# Antibody substitutions against 6-pyruvoyl tetrahydrobiopterin synthase

The target is 6-pyruvoyl tetrahydrobiopterin synthase: MKRVFGFSACHRLHSKSLSDEENKRIFGKCNNPNGHGHNYKVEVTVRGKIDHNTGMVMNLTDLKQHIEEAIMKPLDHKNLDLDVPYFAHVVSTTENLAVYIWDSMAKRLPACMLYEIKVYETDKNIVVYRGE

The starting Fv, with heavy (HC) and light (LC) chains each numbered sequentially: VH: QVQLQQSGPRLVRPSQTLSLTCAISGDSISSPLVAWSWIRQSPSRGLEWLGRTYIRSRRLDDYAVSVKSRITVNPDTSRNQFTLQLNSVTPEDTALYYCARIELNLDEDEKLSEYWGQGTLVTVSS VL: QSALTQPASVSGSPGQSITISCTGTSSVMRSPNLLSWYQQHPDKAPKVLLYEASKRASGVSSRFSGSKSGNTASLTISGLQAEDQADYHCSSFDENREMVFGGGTKLTVL

Computed backbone of the complex, before any changes:
């Protein structure tokens, strides 16, 4: 079972472990001190037995509520670096965003139900994370 | 309940390496959304964050710029502990050292719980 | 010099309310979500009181409250008690993701 949704956020890609020259070389335009934004698309995939009474792996309303609490409320229309405490500790790359989303969703779902988080930063910049 | 127990030498000679250990009980060092940190305190500089480790598919370590050339924070998943290693110490590194468990994310209805070790006073002197 | 500025000391009588200020740059004070307050009794580790500028940590009395206005955060202790005598530190994160602390405020209960 898969649910697709989107949110808008801004950020800056910057690492203090790198020199200013290295930051510009590695992150390019994404290192702009004033930040930049994306319309992220996220696919949440869950797995499990199909319930004989409902014909579903889980209730879609419950999954939507978990997505709202884990992803939409904390991230949508936010500056990832300034508004989200997690990204005070971790660079807000698409890879690290996928890990954050995975950990936040897995916390709210039954054990082993979460299968995959897929994050589109753009139509062509995509990250897939399966909890490895 | 989570507890952090510190151990290590209390006297270190200048130019040597300061090494402290923080043992974790009641939680896993690999717990998601938790960073394992070192903070020190001295009369002249107050509380000073030194660095942290955060273990996921890879380590996401981060260190204070003031010490990053000399510091390593090493997790040990088999012993459920993490260490501070600070090379080439000087008397200015004399401080009370704390380890801490810092939660990186909370649900709307959760309240923050933060756990600190008991502190280790380390003196750097000849 | 500390990235966050606090008064060196404040004092109050039992039953009074007191407020401790914490001021920083727009960078360090950029978001209330990054602001915390700690209480530290002598010979003890700091204990978190408030996070996200105003939320109370687990087990913290409702006598402790916090706010942020512009680049200044405030910790207010109402109904002051002798046990509140301690050092108080504010903290935030700078643009380099380093945790930074104020210099601390010694609260004396007269």
């Amino acid at each position: 079972m898969k649910r697709v949704f989107g949110f808008s956020a801004c950020h800056r890609l910057h690492s203090k472990s790198l020199s200013d020259e290295e930051n510009k070389r590695i992150f390019g335009k994404c290192n702009n001190p004033n930040g930049h934004g994306h319309n992220y698309k996220v696919e949440v995939t869950v797995r499990g037995k199909i319930d004989h009474n409902t014909g579903m792996v889980m209730n879609l309303t419950d999954l939507k509520q978990h997505i709202e609490e884990a992803i939409m409320k904390p991230l949508d229309h936010k500056n990832l670096d300034l508004d989200v405490p997690y990204f005070a500790h971790v660079v807000s790359t698409t890879e690290n965003l996928a890990v954050y989303i995975w950990d936040s969703m897995a916390k709210r779902l039954p054990a082993c139900m979460l299968y995959e988080i897929k994050v589109y930063e753009t139509d062509k910049n995509i990250v897939v994370y399966r909890g490895e | 309940q989570v507890q952090l127990q510190q151990s290590g030498p209390r006297l270190v000679r200048p130019s040597q390496t300061l090494s402290l250990t923080c043992a974790i009980s009641g939680d896993s060092i690999s717990s998601p959304l938790v960073a394992w940190s070192w903070i020190r305190q001295s009369p002249s500089r107050g509380l000073e964050w030194l660095g942290r480790t955060y273990i996921r598919s890879r380590r996401l370590d981060d260190y204070a710029v003031s010490v990053k050339s000399r510091i390593t924070v090493n997790p040990d998943t088999s012993r459920n502990q993490f260490t501070l290693q600070l090379n080439s110490v000087t008397p200015e590194d004399t401080a009370l050292y704390y380890c801490a468990r810092i939660e990186l994310n909370l649900d709307e209805d959760e309240k923050l719980s933060e756990y600190w070790g008991q502190g280790t006073l380390v003196t750097v002197s000849s | 010099q500390s990235a966050l500025t606090q008064p060196a000391s404040v004092s109050g009588s039992p039953g009074q309310s007191i407020t401790i200020s914490c001021t920083g740059t727009s960078s360090v004070m950029r978001s209330p979500n990054l602001l915390s307050w700690y209480q530290q009794h002598p010979d003890k580790a700091p204990k978190v009181l408030l996070y996200e500028a105003s939320k109370r940590a687990s087990g913290v009395s409702s006598r402790f409250s916090g706010s942020k206005s512009g680049n200044t955060a405030s910790l207010t202790i109402s109904g002051l008690q002798a046990e509140d005598q301690a050092d108080y530190h504010c903290s935030s994160f700078d643009e380099n993701r380093e945790m930074v602390f104020g210099g601390g405020t010694k609260l004396t209960v007269l």

All structures and binding outcomes described here are computed predictions, not assay measurements.

## HC L60->R

True or false: compared with the starting design, HC L60->R changes predicted binding very little.

Result: False; predicted binding deteriorates. In CDR-H2, L60 rests against target V90, whereas the arginine variant cannot be placed reliably. A long, charged side chain is probably a poor partner for that valine. The starting sequence remains the working design.

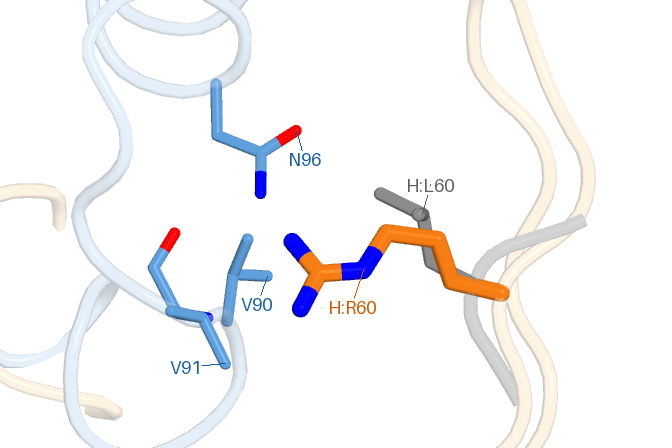
HC L60->R overlaid on the earlier pose, with the old side chain gray, the new one orange, and target V90, V91 and N96 blue. In every panel, a dashed line is a polar contact in that particular model; the discussion ignores those that don't recur across predictions.

## LC L34->F

Could you tell me whether the LC L34->F variant loses or gains predicted affinity relative to the working design?

Result: Neither gain nor loss is predicted. In CDR-L1, L34 only grazes target L82, P85 and A88, while phenylalanine presses against these and D81. Elsewhere, HC Y54 loses target V90 and HC framework contacts with target K16 thin out, which may offset the added packing. Leucine stays.

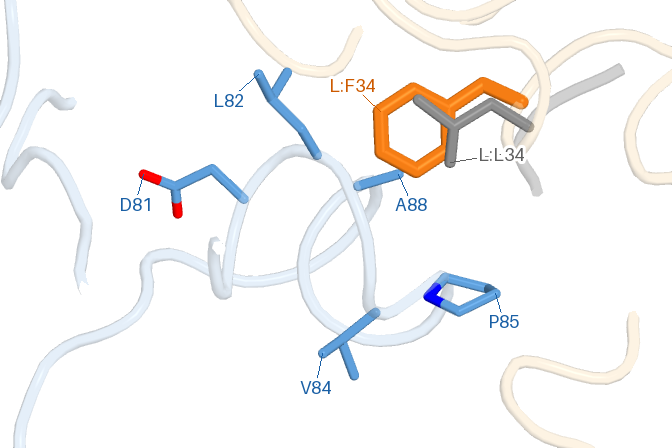
LC L34->F beside target D81, L82, V84, P85 and A88.

## HC L104->K

Is the interaction with the target likely to be reinforced by HC L104->K?

Result: No, it is predicted to be undermined. L104, in CDR-H3, lies against target Y86 and H89, and its backbone hydrogen-bonds to that of Y86. The lysine variant has no dependable pose and is dropped. Lysine could make the same backbone bond, so the likelier problem is a charge replacing nonpolar packing.

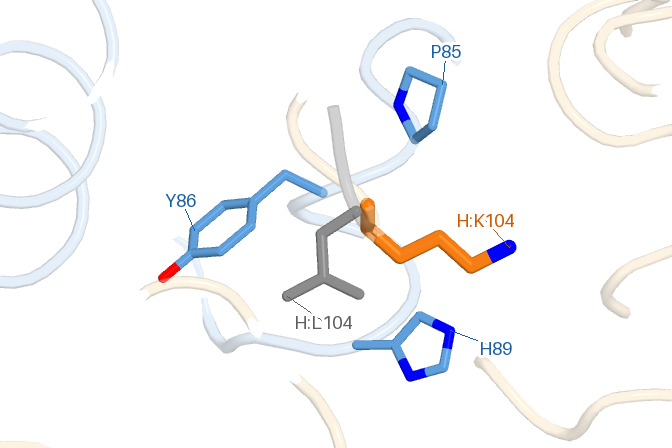
HC L104->K with target P85, Y86 and H89.

## LC F93->Q

True or false: LC F93->Q makes little difference to the working design's modelled binding.

Result: False; modelled binding weakens. The ring of F93, in CDR-L3, covers target A88 and H89. Flexible, polar glutamine presumably cannot replace that broad surface, though the variant's geometry is too uncertain to confirm this. Phenylalanine is retained.

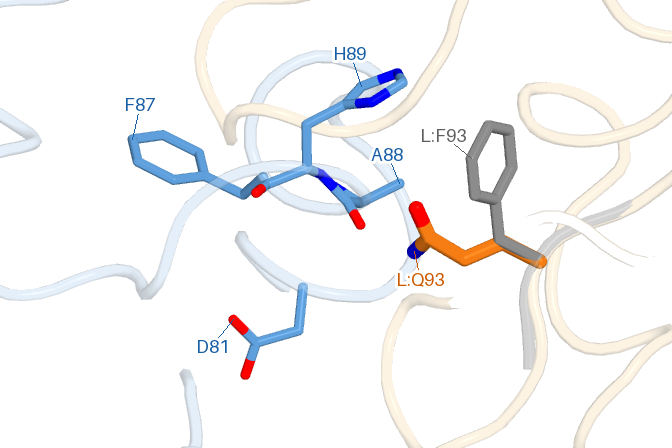
LC F93->Q overlaid on the earlier pose, near target D81, F87, A88 and H89.

## LC R97->L

Would you kindly tell me whether LC R97->L is expected to raise or lower affinity?

Result: Expected affinity falls. R97, in CDR-L3, forms a salt bridge with target D81, hydrogen-bonds to the backbone of target H14, F87 and V90, and lies along A88 through V91. A leucine side chain offers neither charge nor hydrogen bond donors, which plausibly explains the loss. The variant's pose is unresolved, and arginine stays.

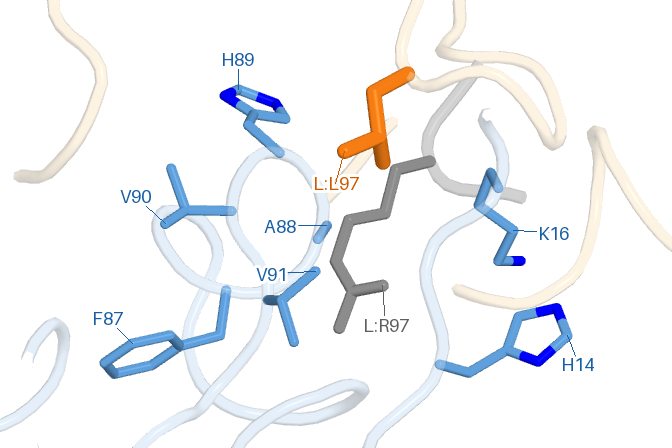
LC R97->L among target H14, K16, F87, A88, H89, V90 and V91.

## HC R52->Y

Is HC R52->Y likely to strengthen the interaction?

Result: Yes, it is predicted to be stronger. At this CDR-H2 position, both residues contact target H89 and hydrogen-bond to its backbone, so the local contacts do not explain the gain. Elsewhere, LC S31 and L34 gain packing against target L82 and A88 respectively, while HC Y54 and R56 give up some contacts. This variant becomes the working design.

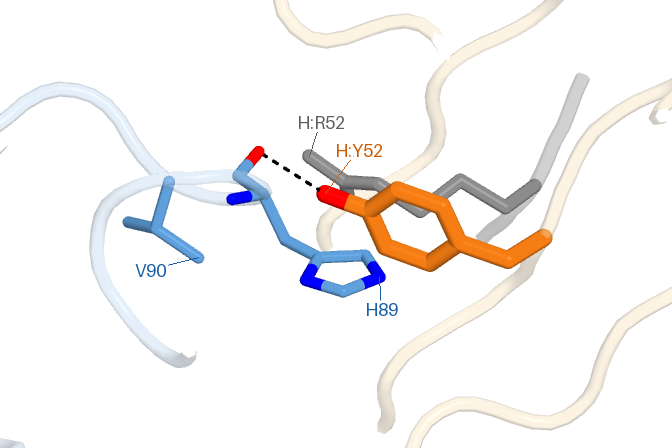
HC R52->Y next to target H89 and V90.

## LC S31->M

True or false: predicted binding hardly moves when the working design takes LC S31->M.

Result: False; predicted binding declines. S31, in CDR-L1, sits against target L82 and hydrogen-bonds to its backbone and to D83. Methionine is bulkier and lacks the hydroxyl, so it may not suit this close polar contact. No trustworthy pose emerges, and serine is kept.

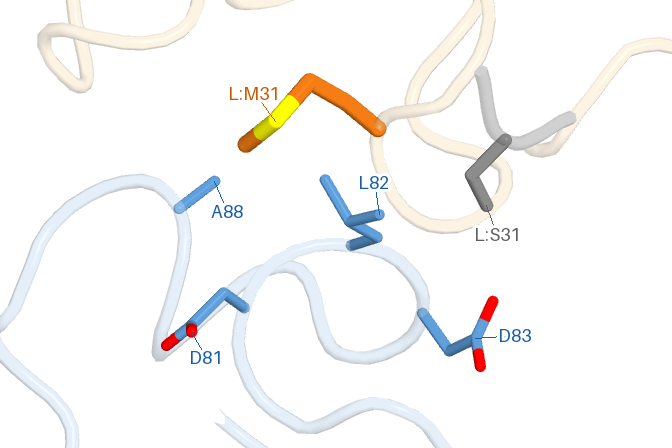
LC S31->M overlaid on the earlier pose, with target D81, L82, D83 and A88.

## HC R56->W

May I ask whether the HC R56->W variant gains or loses computed affinity?

Result: Computed affinity is about the same. In CDR-H2, tryptophan replaces the salt bridge to target D103 with a hydrogen bond and still leans on that residue. HC S57 gains hydrogen bonds to target D103 and Y129, while HC E110 loses its salt bridge to target K107. These and other shifts seem to cancel, and the substitution is not adopted.

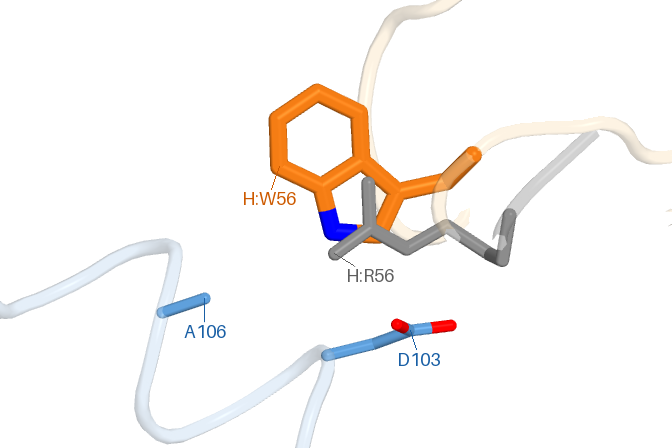
HC R56->W near target D103 and A106, with the old binder overlaid on the new pose.

## HC S57->L

Is the interaction likely to be reinforced by HC S57->L?

Result: No, it is predicted to stay much as it is. This CDR-H2 serine hydrogen-bonds to target Y129, whereas leucine nestles against target N96 and V99. HC R56 picks up a bond to Y129, perhaps making up for the missing hydroxyl. The working design keeps serine.

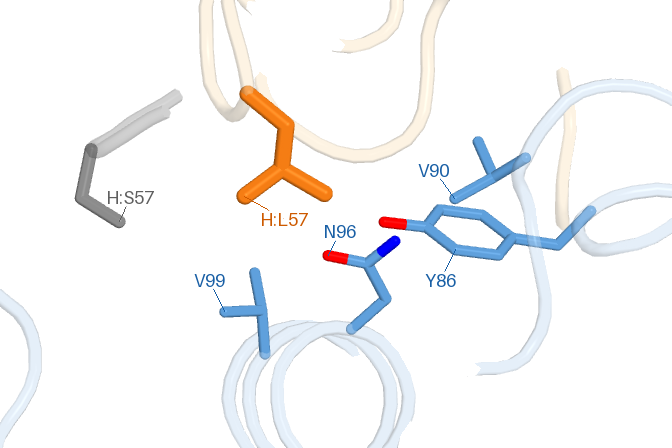
HC S57->L near target Y86, V90, N96 and V99, with the old binder overlaid on the new pose.

## HC E108->D

True or false: HC E108->D changes predicted binding very little.

Result: True. At this CDR-H3 position, either acid forms a salt bridge with target K73, which may be what matters most. The shorter aspartate loses packing against K73 and sits near the like-charged target E69, with no clear net cost. Glutamate remains.

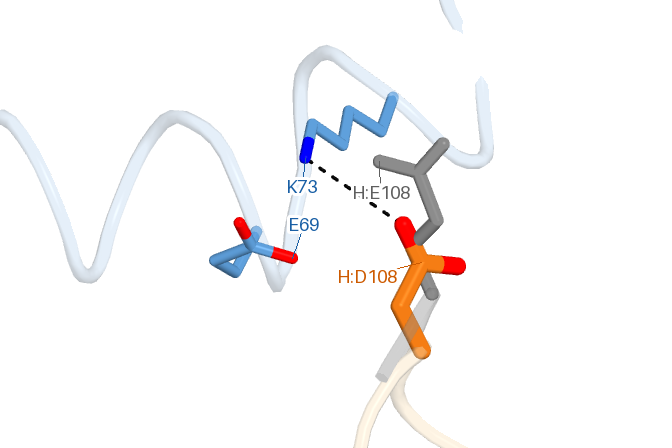
HC E108->D with target E69 and K73.

## LC N96->L

Could you say whether LC N96->L adds to or subtracts from predicted affinity?

Result: It is predicted to do neither. In CDR-L3, both asparagine and leucine touch target K16 and hydrogen-bond to it through their own backbone. That bond needs no particular side chain, which probably explains the tolerance. The substitution is not carried forward.

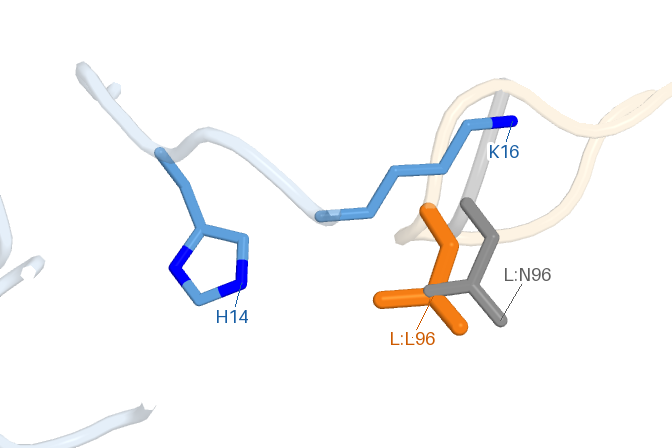
LC N96->L beside target H14 and K16.

## HC L33->K

Is HC L33->K likely to tighten the hold on the target?

Result: No, predicted binding is far weaker. L33, in CDR-H1, fits among target Y86, Y100, D103 and K107, while the lysine variant cannot be positioned with confidence. Although D103 might seem an inviting partner, burying a positive charge beside the tyrosines and near K107 is probably costly. Leucine stays.

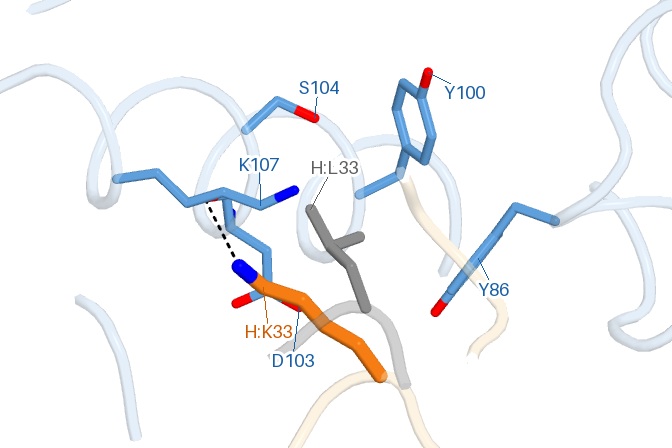
HC L33->K among target Y86, Y100, D103, S104 and K107.

## LC R97->M

True or false: LC R97->M leaves modelled binding close to that of the working design.

Result: False; modelled binding deteriorates sharply. Here R97 pairs with target D81 and hydrogen-bonds to the backbone of target H14 and F87. Methionine, like leucine, yields no reliable pose and is rejected. It approaches arginine's length, suggesting that reach cannot stand in for the charged, hydrogen-bonding tip.

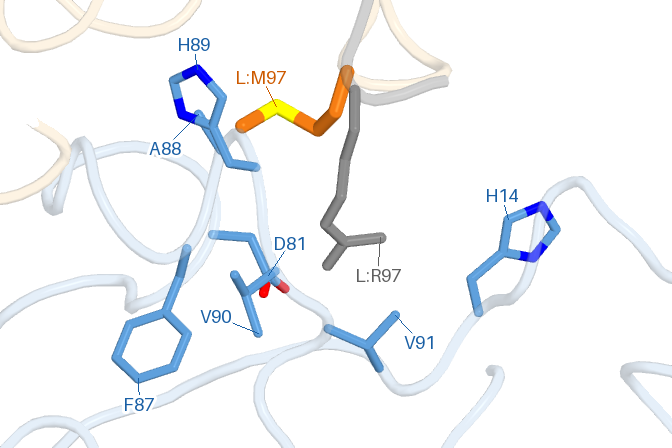
LC R97->M overlaid on the earlier pose, with target H14, D81 and F87 through V91.

## LC L34->Q

I'd be grateful to know: does the LC L34->Q variant lose or gain predicted affinity?

Result: It gains predicted affinity. In the working design, L34 lies against target L82, P85 and A88. Glutamine keeps the L82 contact and adds a hydrogen bond to the backbone of target D81. Neither a leucine nor a phenylalanine side chain can make that bond, so it is a plausible source of the gain. Nearby, LC S31 loses its hydrogen bonds while LC N33 gains one to target D83. LC Q34 joins HC Y52 in the working design.

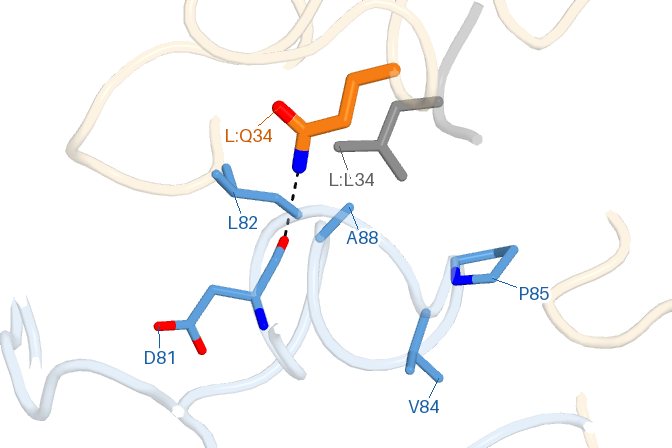
LC L34->Q beside target D81, L82, V84, P85 and A88.

## HC Y52->T

Is the interaction likely to be reinforced by HC Y52->T?

Result: Yes, it is predicted to be greatly reinforced. Threonine still touches target H89 but gives up the hydrogen bond to its backbone, so its own contacts do not account for the result. Farther along CDR-H2, S57 gains a hydrogen bond to target D103 and contact with Y129, and HC R58 meets target V99, although HC R56 loses its salt bridge to D103. The smaller residue may let the loop settle differently. HC T52 is carried forward with LC Q34.

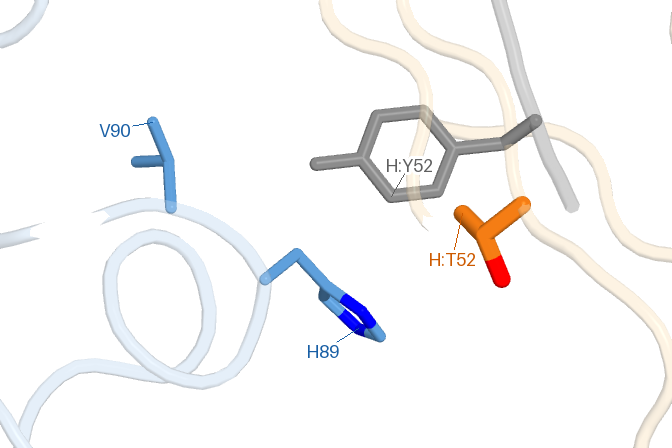
HC Y52->T next to target H89 and V90.

## LC N96->Q

True or false: LC N96->Q has little effect on predicted binding.

Result: True. LC N96 now only brushes target H14 and K16, and the longer glutamine does no more. As with leucine, the side chain appears to contribute little. The working design is unchanged.

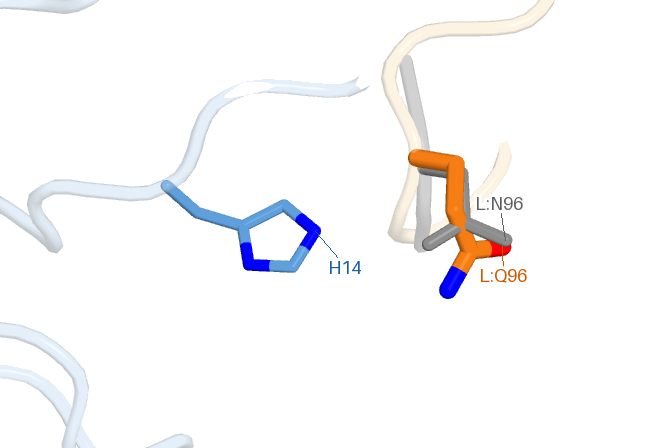
LC N96->Q near target H14.

## The design with HC R52->T and LC L34->Q

The best design overall carries HC R52->T, reached by way of tyrosine, and LC L34->Q. It is predicted to bind far better than the starting design, and its interface is modelled with confidence.

Its sequence is: VH: QVQLQQSGPRLVRPSQTLSLTCAISGDSISSPLVAWSWIRQSPSRGLEWLGTTYIRSRRLDDYAVSVKSRITVNPDTSRNQFTLQLNSVTPEDTALYYCARIELNLDEDEKLSEYWGQGTLVTVSS VL: QSALTQPASVSGSPGQSITISCTGTSSVMRSPNQLSWYQQHPDKAPKVLLYEASKRASGVSSRFSGSKSGNTASLTISGLQAEDQADYHCSSFDENREMVFGGGTKLTVL

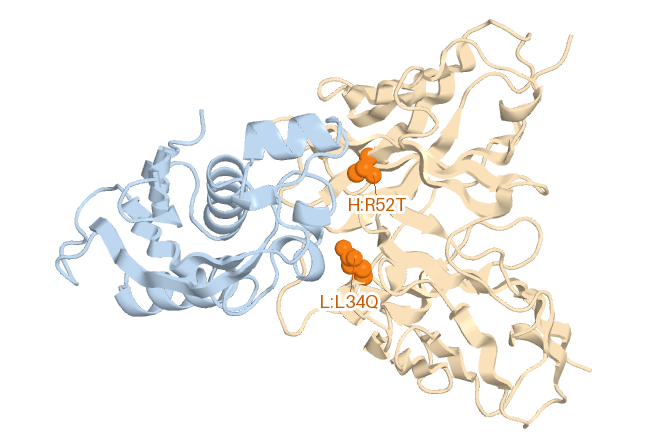
The final complex, with the target pale blue, the binder pale orange, and the side chains of HC T52 and LC Q34 as orange spheres.

## What does this target want from a binder?

The predictions favor nonpolar side chains against the target surface around Y86, A88, H89, V90 and Y100: leucine at HC 33, 60 and 104, and phenylalanine at LC 93. They also favor well-placed polar groups, with arginine at LC 97 reaching target D81 and the backbone of H14 and F87, glutamine at LC 34 bonding to the D81 backbone, and a small serine at LC 31 beside target L82. At HC 52, against target H89, compact threonine is preferred to tyrosine or arginine.

HC 56, 57 and 108 and LC 96 tolerate the substitutions tried without predicted benefit, as does LC 34 when given extra aromatic packing. The predictions argue against added bulk at LC 31, charged or polar replacements at the nonpolar contacts, and nonpolar replacements for LC R97, with the largest penalties for lysine at HC 33 and methionine at LC 97.